# Nanobody substitutions against a PTS cellobiose transporter subunit IIA

The target is subunit IIA of a bacterial PTS cellobiose transporter.

Target sequence: MDIEQVCFELICHVGEARSSFIDAIQQAKKGDFEQAATLMNSGLESFNLGHQVHAKLIQAEMEGMRDHLSLILIHAEDQMMSAENFKLLSGEFIDLYQRLAVMTDSR

Starting nanobody, numbered sequentially along the chain: QVQLQESGGGLVQPGGSLRLSCAASGDVSSIMAVGWYRQSPGKQRELVATIFLFGGTDHVYSVKGRFTISRENAKNAWYLQMNSLKPEDTGVYYCHAVLFSGSHSWGQGTQVTVSS

Co-folded model of the target and the binder:
């Protein structure tokens, strides 16, 4: 297992996920809730791919086959945590923007 | 197009409970938000609760703590759990969907009667 390539793959997947989650918030801010939902789904797909890659790292650790602590490994883990936070917060922000849109779309 | 069908209404004593269900069919992926409305005799239809795209909810003051809107994505279904029912909760309850297109869809309603 090439740990650096696995970490790079993880960073790429969760980076794409985080970018999609952030973009989803911006679309909801503009009132485009359909595009916000589309971007959330894309982000979830990328996040799940990152999670599968992360599972390989966990498996290697459990089998004693790794992997030394390194800056790229630490960075891969912190990028995954960041993407997970945006996954959770973006849903909250989008619901908030929906609530605001309903309050101003009366009649 | 989205079609909504309510169920679960009926006659219940004060203090009792009912669970309303709303099943959606058709283009269910076009649904942006779902709400429950009610219409009491001689009154206008009023919002009771809303559930938003990612699960956030809002309940009107008169039902807060007694009613809970929820959803089950796997079944394209939404629910209104109604506890501690009072006679003033009597009315026809409607499931309502707002679509991404801006269109609205309404169920046909289910009667809830709270009386001794």
């Amino acid at each position: 297992m090439d740990i650096e390539q696995v970490c790079f793959e993880l960073i790429c997947h969760v980076g794409e996920a985080r970018s999609s989650f952030i973009d989803a918030i911006q679309q909801a801010k503009k009132g485009d809730f359909e595009q916000a939902a589309t971007l959330m789904n894309s982000g979830l797909e990328s996040f799940n791919l990152g999670h599968q890659v992360h599972a390989k790292l966990i498996q290697a650790e459990m089998e004693g086959m790794r992997d030394h602590l390194s800056l790229i490994l630490i960075h891969a883990e912190d990028q995954m945590m960041s993407a997970e936070n945006f996954k959770l917060l973006s849903g909250e922000f989008i619901d908030l923007y929906q609530r605001l849109a309903v309050m101003t779309d009366s009649r | 197009q989205v079609q909504l069908q309510e169920s679960g209404g009926g006659l219940v004593q004060p203090g009792g409970s009912l669970r309303l269900s709303c099943a959606a069919s058709g283009d269910v992926s076009s649904i942006m938000a779902v709400g429950w409305y009610r219409q009491s005799p001689g009154k206008q239809r009023e919002l009771v609760a809303t559930i938003f795209l990612f699960g956030g909810t809002d309940h009107v003051y008169s039902v807060k703590g007694r009613f809970t809107i929820s959803r089950e994505n796997a079944k394209n279904a939404w629910y209104l759990q109604m506890n501690s029912l009072k006679p003033e909760d009597t009315g026809v309850y409607y499931c309502h969907a707002v679509l991404f297109s801006g269109s609205h869809s309404w169920g046909q309603g289910t009667q809830v009667t709270v009386s001794s």

The structures and effects on binding described here are a computer model's estimates, and none has been measured.

## 1. F54I + G56R

The double substitution F54I + G56R is predicted to weaken binding sharply. In the starting design, Phe54 of CDR2 rests against the target's Met40, Gly91 and Ile94, and the backbones of both Phe54 and Gly56 hydrogen-bond to its Asp95. The mutant cannot be placed reliably. Either the lost ring or the added arginine could be responsible, and the starting sequence remains the working design.

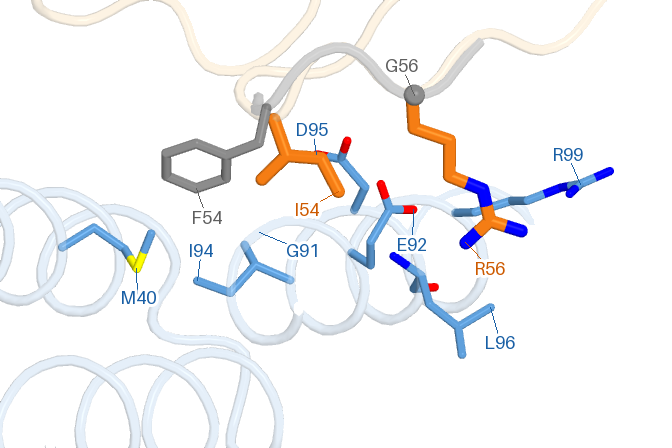
F54I + G56R laid onto the earlier pose near target Met40, Ile94 and Asp95, with old side chains gray, new ones orange and target residues blue. These views use one predicted model apiece and draw its polar contacts as dashes; the text follows the consensus of the predictions, so the two can differ.

## 2. F52G

F52G is also expected to weaken binding greatly. Phe52, in CDR2, lies across Asp95, Gln98 and Arg99 of the target, and with glycine there no convincing complex forms. Removing the ring probably sacrifices a broad contact surface and may loosen the loop, so Phe52 stays.

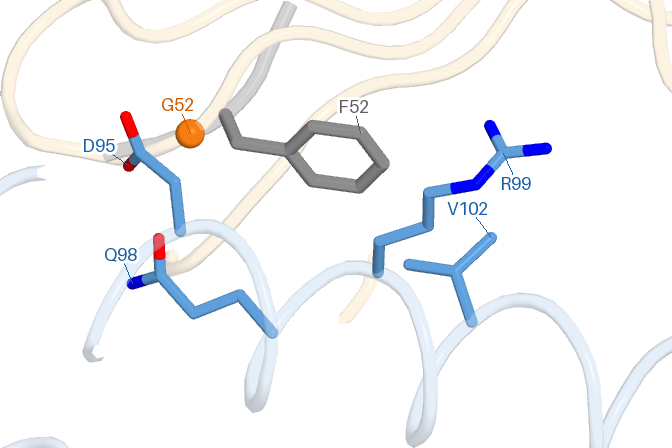
F52G with target Asp95, Gln98, Arg99 and Val102.

## 3. F100S

With F100S, predicted binding weakens. Phe100 in CDR3 leans on the target's Phe33 and Glu34, whereas serine reaches only Glu34. The likely cost is the hydrophobic contact between the phenylalanines, which a small polar side chain cannot supply. The working design keeps Phe100.

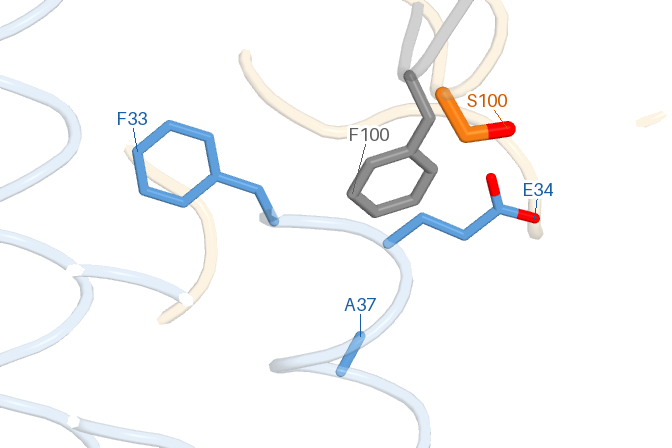
F100S beside target Phe33, Glu34 and Ala37.

## 4. G56S

G56S is predicted to weaken binding substantially and is discarded. Gly56 hydrogen-bonds to the target's Asp95 through its backbone, which serine could in principle do too, yet the mutant has no dependable binding mode. The contacts do not explain why such a small addition costs so much.

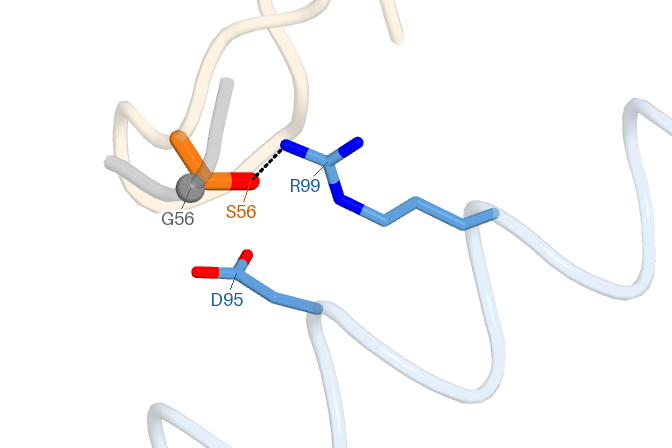
G56S near target Asp95 and Arg99.

## 5. L53F + F100Q

Together, L53F + F100Q weaken modelled binding by a wide margin. The backbone of CDR2 Leu53 had hydrogen-bonded to target Asp95 and Gln98, while Phe100 covered target Phe33 and Glu34; now the nanobody's position is uncertain. Glutamine removes a ring that the serine mutant suggests is useful, but the bulkier residue at 53 may contribute too. Neither is kept.

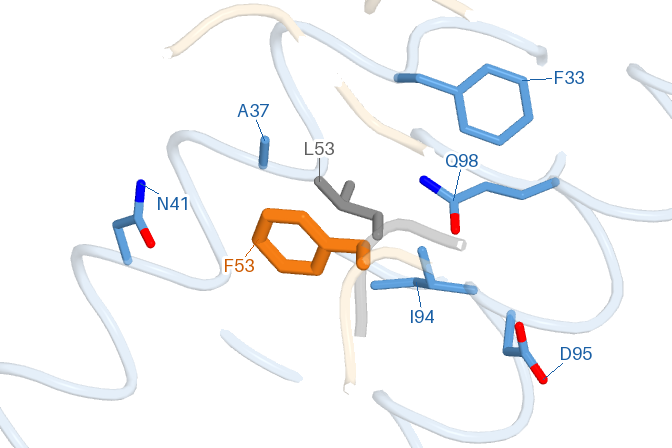
L53F among target Phe33, Ala37, Ile94, Asp95 and Gln98.

## 6. F52L + L53V

A large weakening of binding is predicted for F52L + L53V, and the working design is unchanged. Both substitutions stay hydrophobic, but the model no longer settles on a complex. Leucine may cover target Asp95, Gln98 and Arg99 less well than a flat ring, or beta-branched valine may disturb the backbone bonds from position 53 to Asp95 and Gln98.

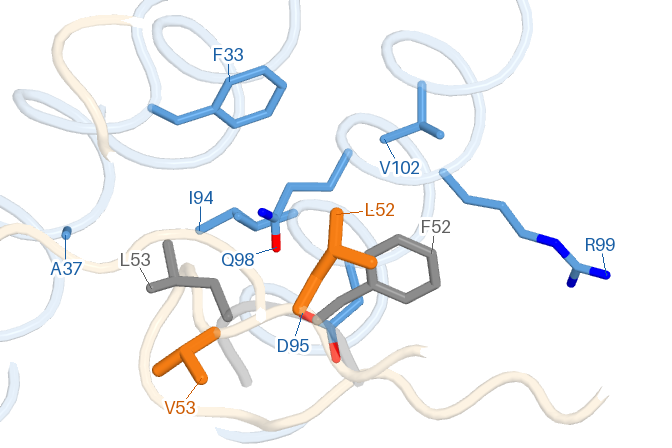
F52L + L53V superimposed on the earlier pose by target Asp95, Gln98 and Arg99.

## 7. F54Y

F54Y is predicted to strengthen binding. Tyrosine keeps the ring against the target's Met40, Gly91 and Ile94, along with the backbone hydrogen bond to Asp95. The added hydroxyl makes no identified bond, so the contacts leave the gain unexplained. This mutant becomes the working design.

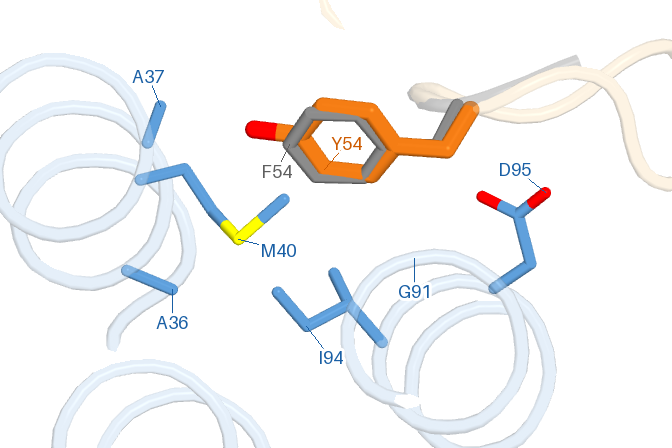
F54Y against target Met40, Gly91, Ile94 and Asp95.

## 8. A33W + G55Y

Relative to the Tyr54 design, A33W + G55Y weakens computed binding severely. The nanobody's Ala33, in CDR1, only grazes target Gln98, while Gly55 in CDR2 gives a backbone hydrogen bond to Asp95. With large rings at both positions, no credible arrangement emerges. Crowding or a distorted CDR2 turn is plausible, though neither substitution is isolated, and both are dropped.

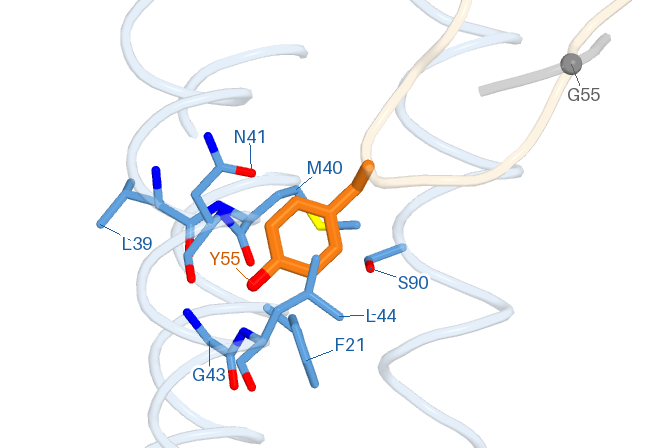
G55Y overlaid on the earlier pose, with target Leu39, Met40, Asn41 and Leu44.

## 9. M32I + F100W

The mutant M32I + F100W is expected to weaken binding markedly. Met32 in CDR1 and Phe100 both contact the target's Phe33, and the Met32 backbone also bonds to Gln98. The mutant's placement is unreliable, perhaps because a branched chain and a wider ring fit poorly around that phenylalanine. Met32 and Phe100 are retained.

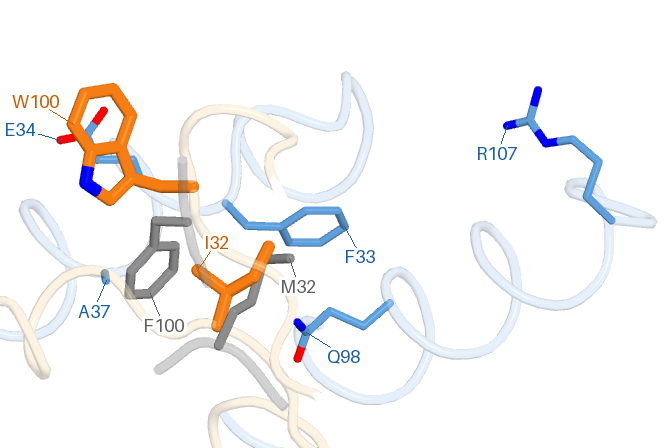
M32I + F100W around target Phe33, Glu34 and Gln98.

## 10. D58P

Predicted binding weakens greatly with D58P. Asp58 in CDR2 forms a salt bridge with target Arg99 in the starting design but only brushes it in the working design, so the loss of a well-defined complex is more than this contact would suggest. Proline removes the charge and a backbone NH, and might disrupt the strand leaving the loop. Asp58 stays.

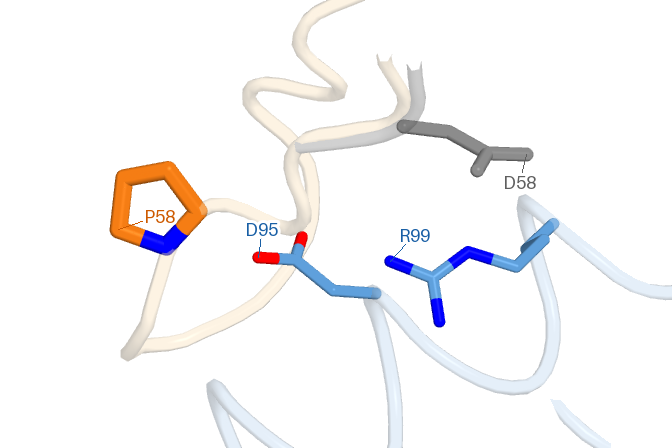
D58P mapped onto the earlier pose, with target Asp95 and Arg99.

## 11. F52Q + F100S

F52Q + F100S is predicted to weaken binding heavily and is set aside. It removes the ring over target Asp95, Gln98 and Arg99 as well as the ring on Phe33 and Glu34, leaving no trustworthy pose. F100S alone was less damaging in the starting design, which suggests that glutamine at 52 adds to the loss.

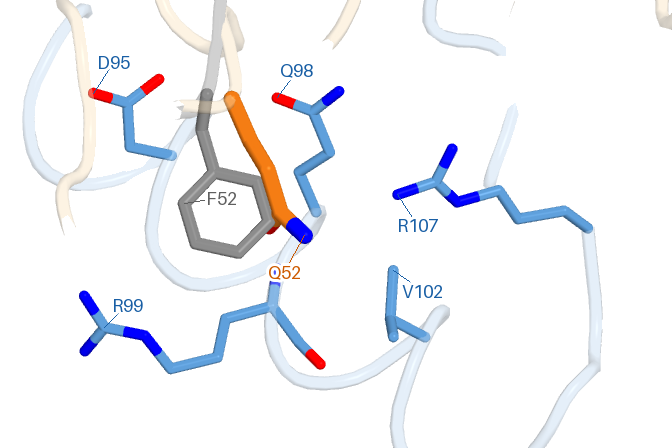
F52Q placed on the earlier pose beside target Asp95, Gln98 and Arg99.

## 12. Y54N

Y54N weakens binding drastically in the prediction. Tyr54 covers the target's Met40, Gly91 and Ile94, and with asparagine the complex becomes ill-defined. A short, polar amide is probably a poor partner for this nonpolar patch, even though its backbone could still bond to Asp95. Tyr54 is kept.

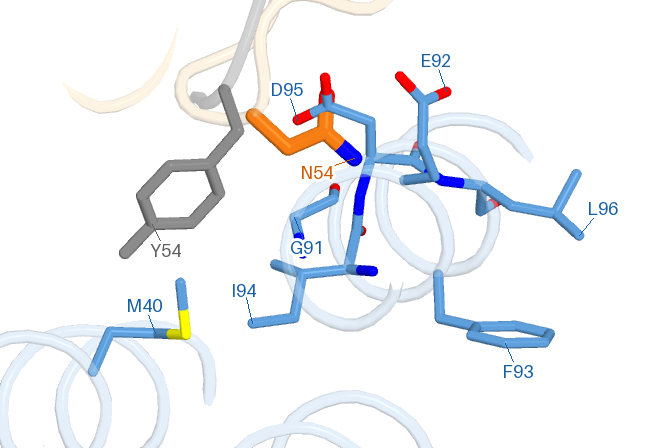
Y54N laid onto the earlier pose near target Met40, Gly91, Ile94 and Asp95.

## 13. L53Y

For L53Y, the model predicts much weaker binding and finds no secure position for the nanobody. Leu53 bonds to target Asp95 and Gln98 through its backbone, so the side chain's influence may be indirect: a large, rigid ring could push that backbone out of register. The substitution is not adopted.

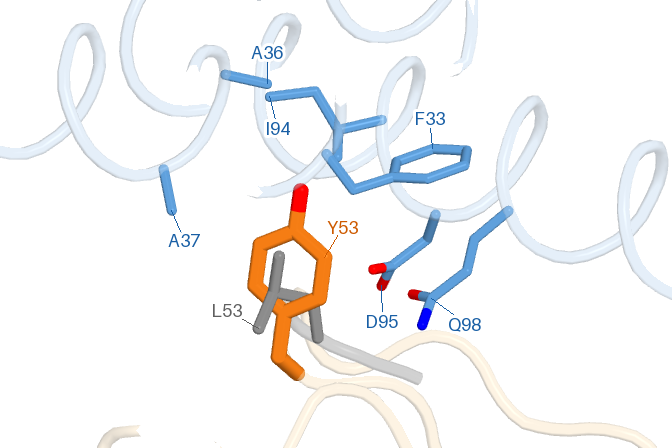
L53Y superimposed on the earlier pose among target Phe33, Ile94, Asp95 and Gln98.

## 14. M32E

M32E is expected to weaken binding considerably. Methionine lies against the target's Phe33 and makes a backbone bond to Gln98, whereas the glutamate mutant docks with little certainty. Glutamate is similar in length, but shielding its charge from water beside an aromatic ring is likely to be costly. The working design keeps Met32.

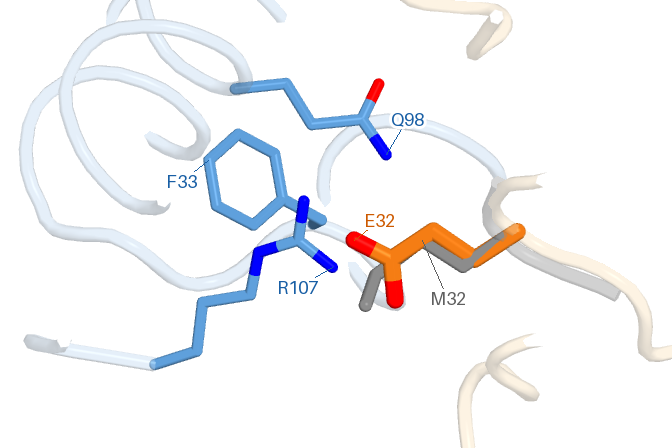
M32E overlaid on the earlier pose next to target Phe33 and Gln98.

## 15. L53H

With L53H, computed binding again weakens sharply. The pose that held the Leu53 backbone against target Asp95 and Gln98 is no longer reliably recovered. Histidine is smaller than tyrosine but also flat and partly polar, so the position may prefer leucine's aliphatic shape. Leucine remains.

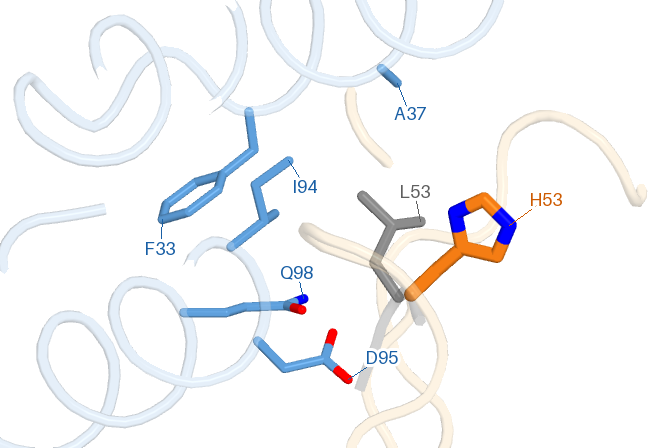
L53H mapped onto the earlier pose with target Phe33, Ile94, Asp95 and Gln98.

## 16. D58Y

D58Y is predicted to weaken binding greatly and is not carried forward. Tyrosine avoids proline's backbone restrictions, yet it too leaves the complex unresolved. Both replacements remove the negative charge near target Arg99, so that attraction may matter more than the light contact in the working design implies.

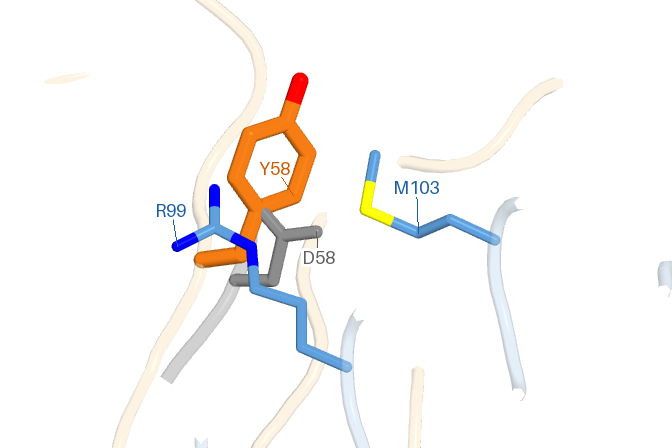
D58Y near target Arg99 and Met103.

## 17. A33R + F52W

The combination A33R + F52W is predicted to strengthen binding. Trp52 keeps phenylalanine's contacts with target Asp95, Gln98 and Arg99 and extends to Val102. The nanobody's Arg33 touches Gln98 lightly, as alanine did, and now skims Val102 too. The larger indole offers a plausible explanation, since it covers more of the helix, but neither substitution is tested alone. Both join Tyr54 in the working design.

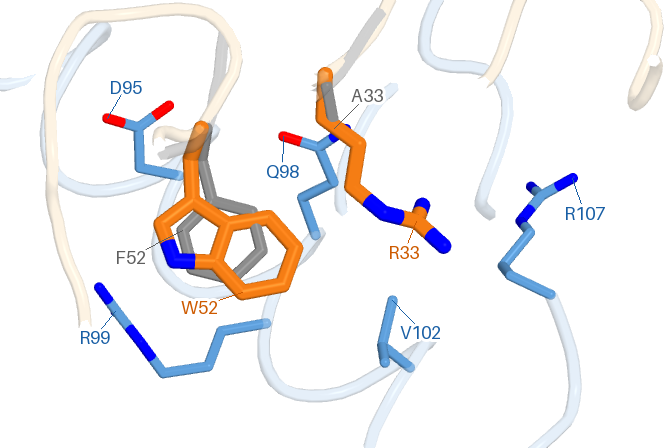
A33R + F52W with target Asp95, Gln98, Arg99 and Val102.

## 18. G56T

G56T leaves predicted binding essentially unchanged. Threonine preserves the backbone bond to target Asp95, adds a side-chain hydrogen bond to it, and nestles against Asp95 and Arg99. Meanwhile the Leu53 backbone loses its bond to Gln98, and Asp58 loses its close packing with Arg99, so gains and losses appear to cancel. Position 56 can thus accept a side chain in this design, although serine fared badly in the starting one; the contacts do not settle why. Gly56 is retained.

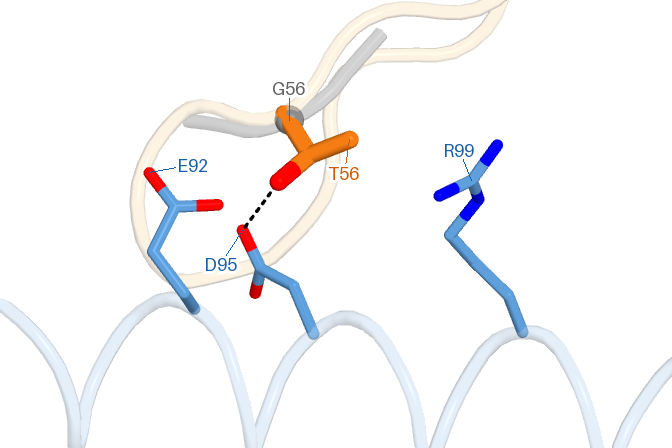
G56T beside target Glu92, Asp95 and Arg99.

## What this target wants from a binder

The best design carries A33R + F52W + F54Y. It is predicted to bind much more strongly than the starting nanobody, with a confidently modelled interface.

Final nanobody sequence: QVQLQESGGGLVQPGGSLRLSCAASGDVSSIMRVGWYRQSPGKQRELVATIWLYGGTDHVYSVKGRFTISRENAKNAWYLQMNSLKPEDTGVYYCHAVLFSGSHSWGQGTQVTVSS

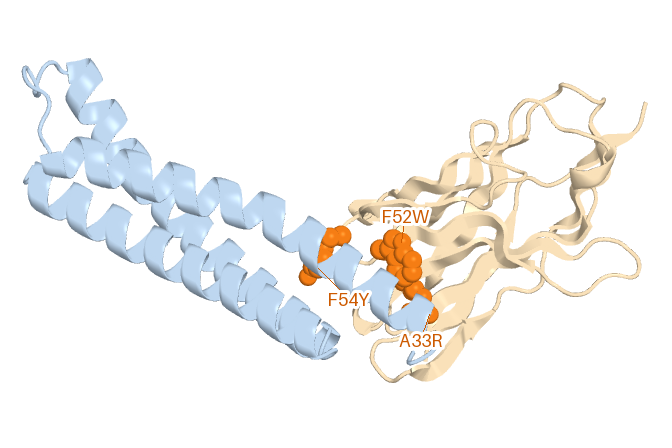
The whole final complex, with the target pale blue, the nanobody pale orange and side chains that differ from the start as orange spheres.

The predictions favor a binder whose CDR2 sits closely against the target's helices, with the backbone of residues 53 to 56 hydrogen-bonding to Asp95 and that of residues 32 and 53 to Gln98. Aromatic side chains flank this network. Position 52 suits a broad ring across target Asp95, Gln98, Arg99 and Val102, with tryptophan doing best when accompanied by Arg33 in the nanobody. Position 54 suits a ring over target Met40, Gly91 and Ile94, preferably tyrosine.

Around the target's Phe33, the model prefers the nonpolar side chains of Met32 and Phe100. It also favors Leu53 within the loop and Asp58, which forms a salt bridge with target Arg99 in the final design. Glycine is the safest choice at 55, though its only replacement came paired with another substitution, and threonine at 56 offers no net gain over glycine.

The predictions argue against trading the rings at 52, 54 or 100 for small or polar residues, putting a ring at 53, placing a negative charge at 32, or removing the one at 58. Both predicted gains come from mutants that keep an existing aromatic contact and enlarge its side chain while leaving the backbone hydrogen bonds intact.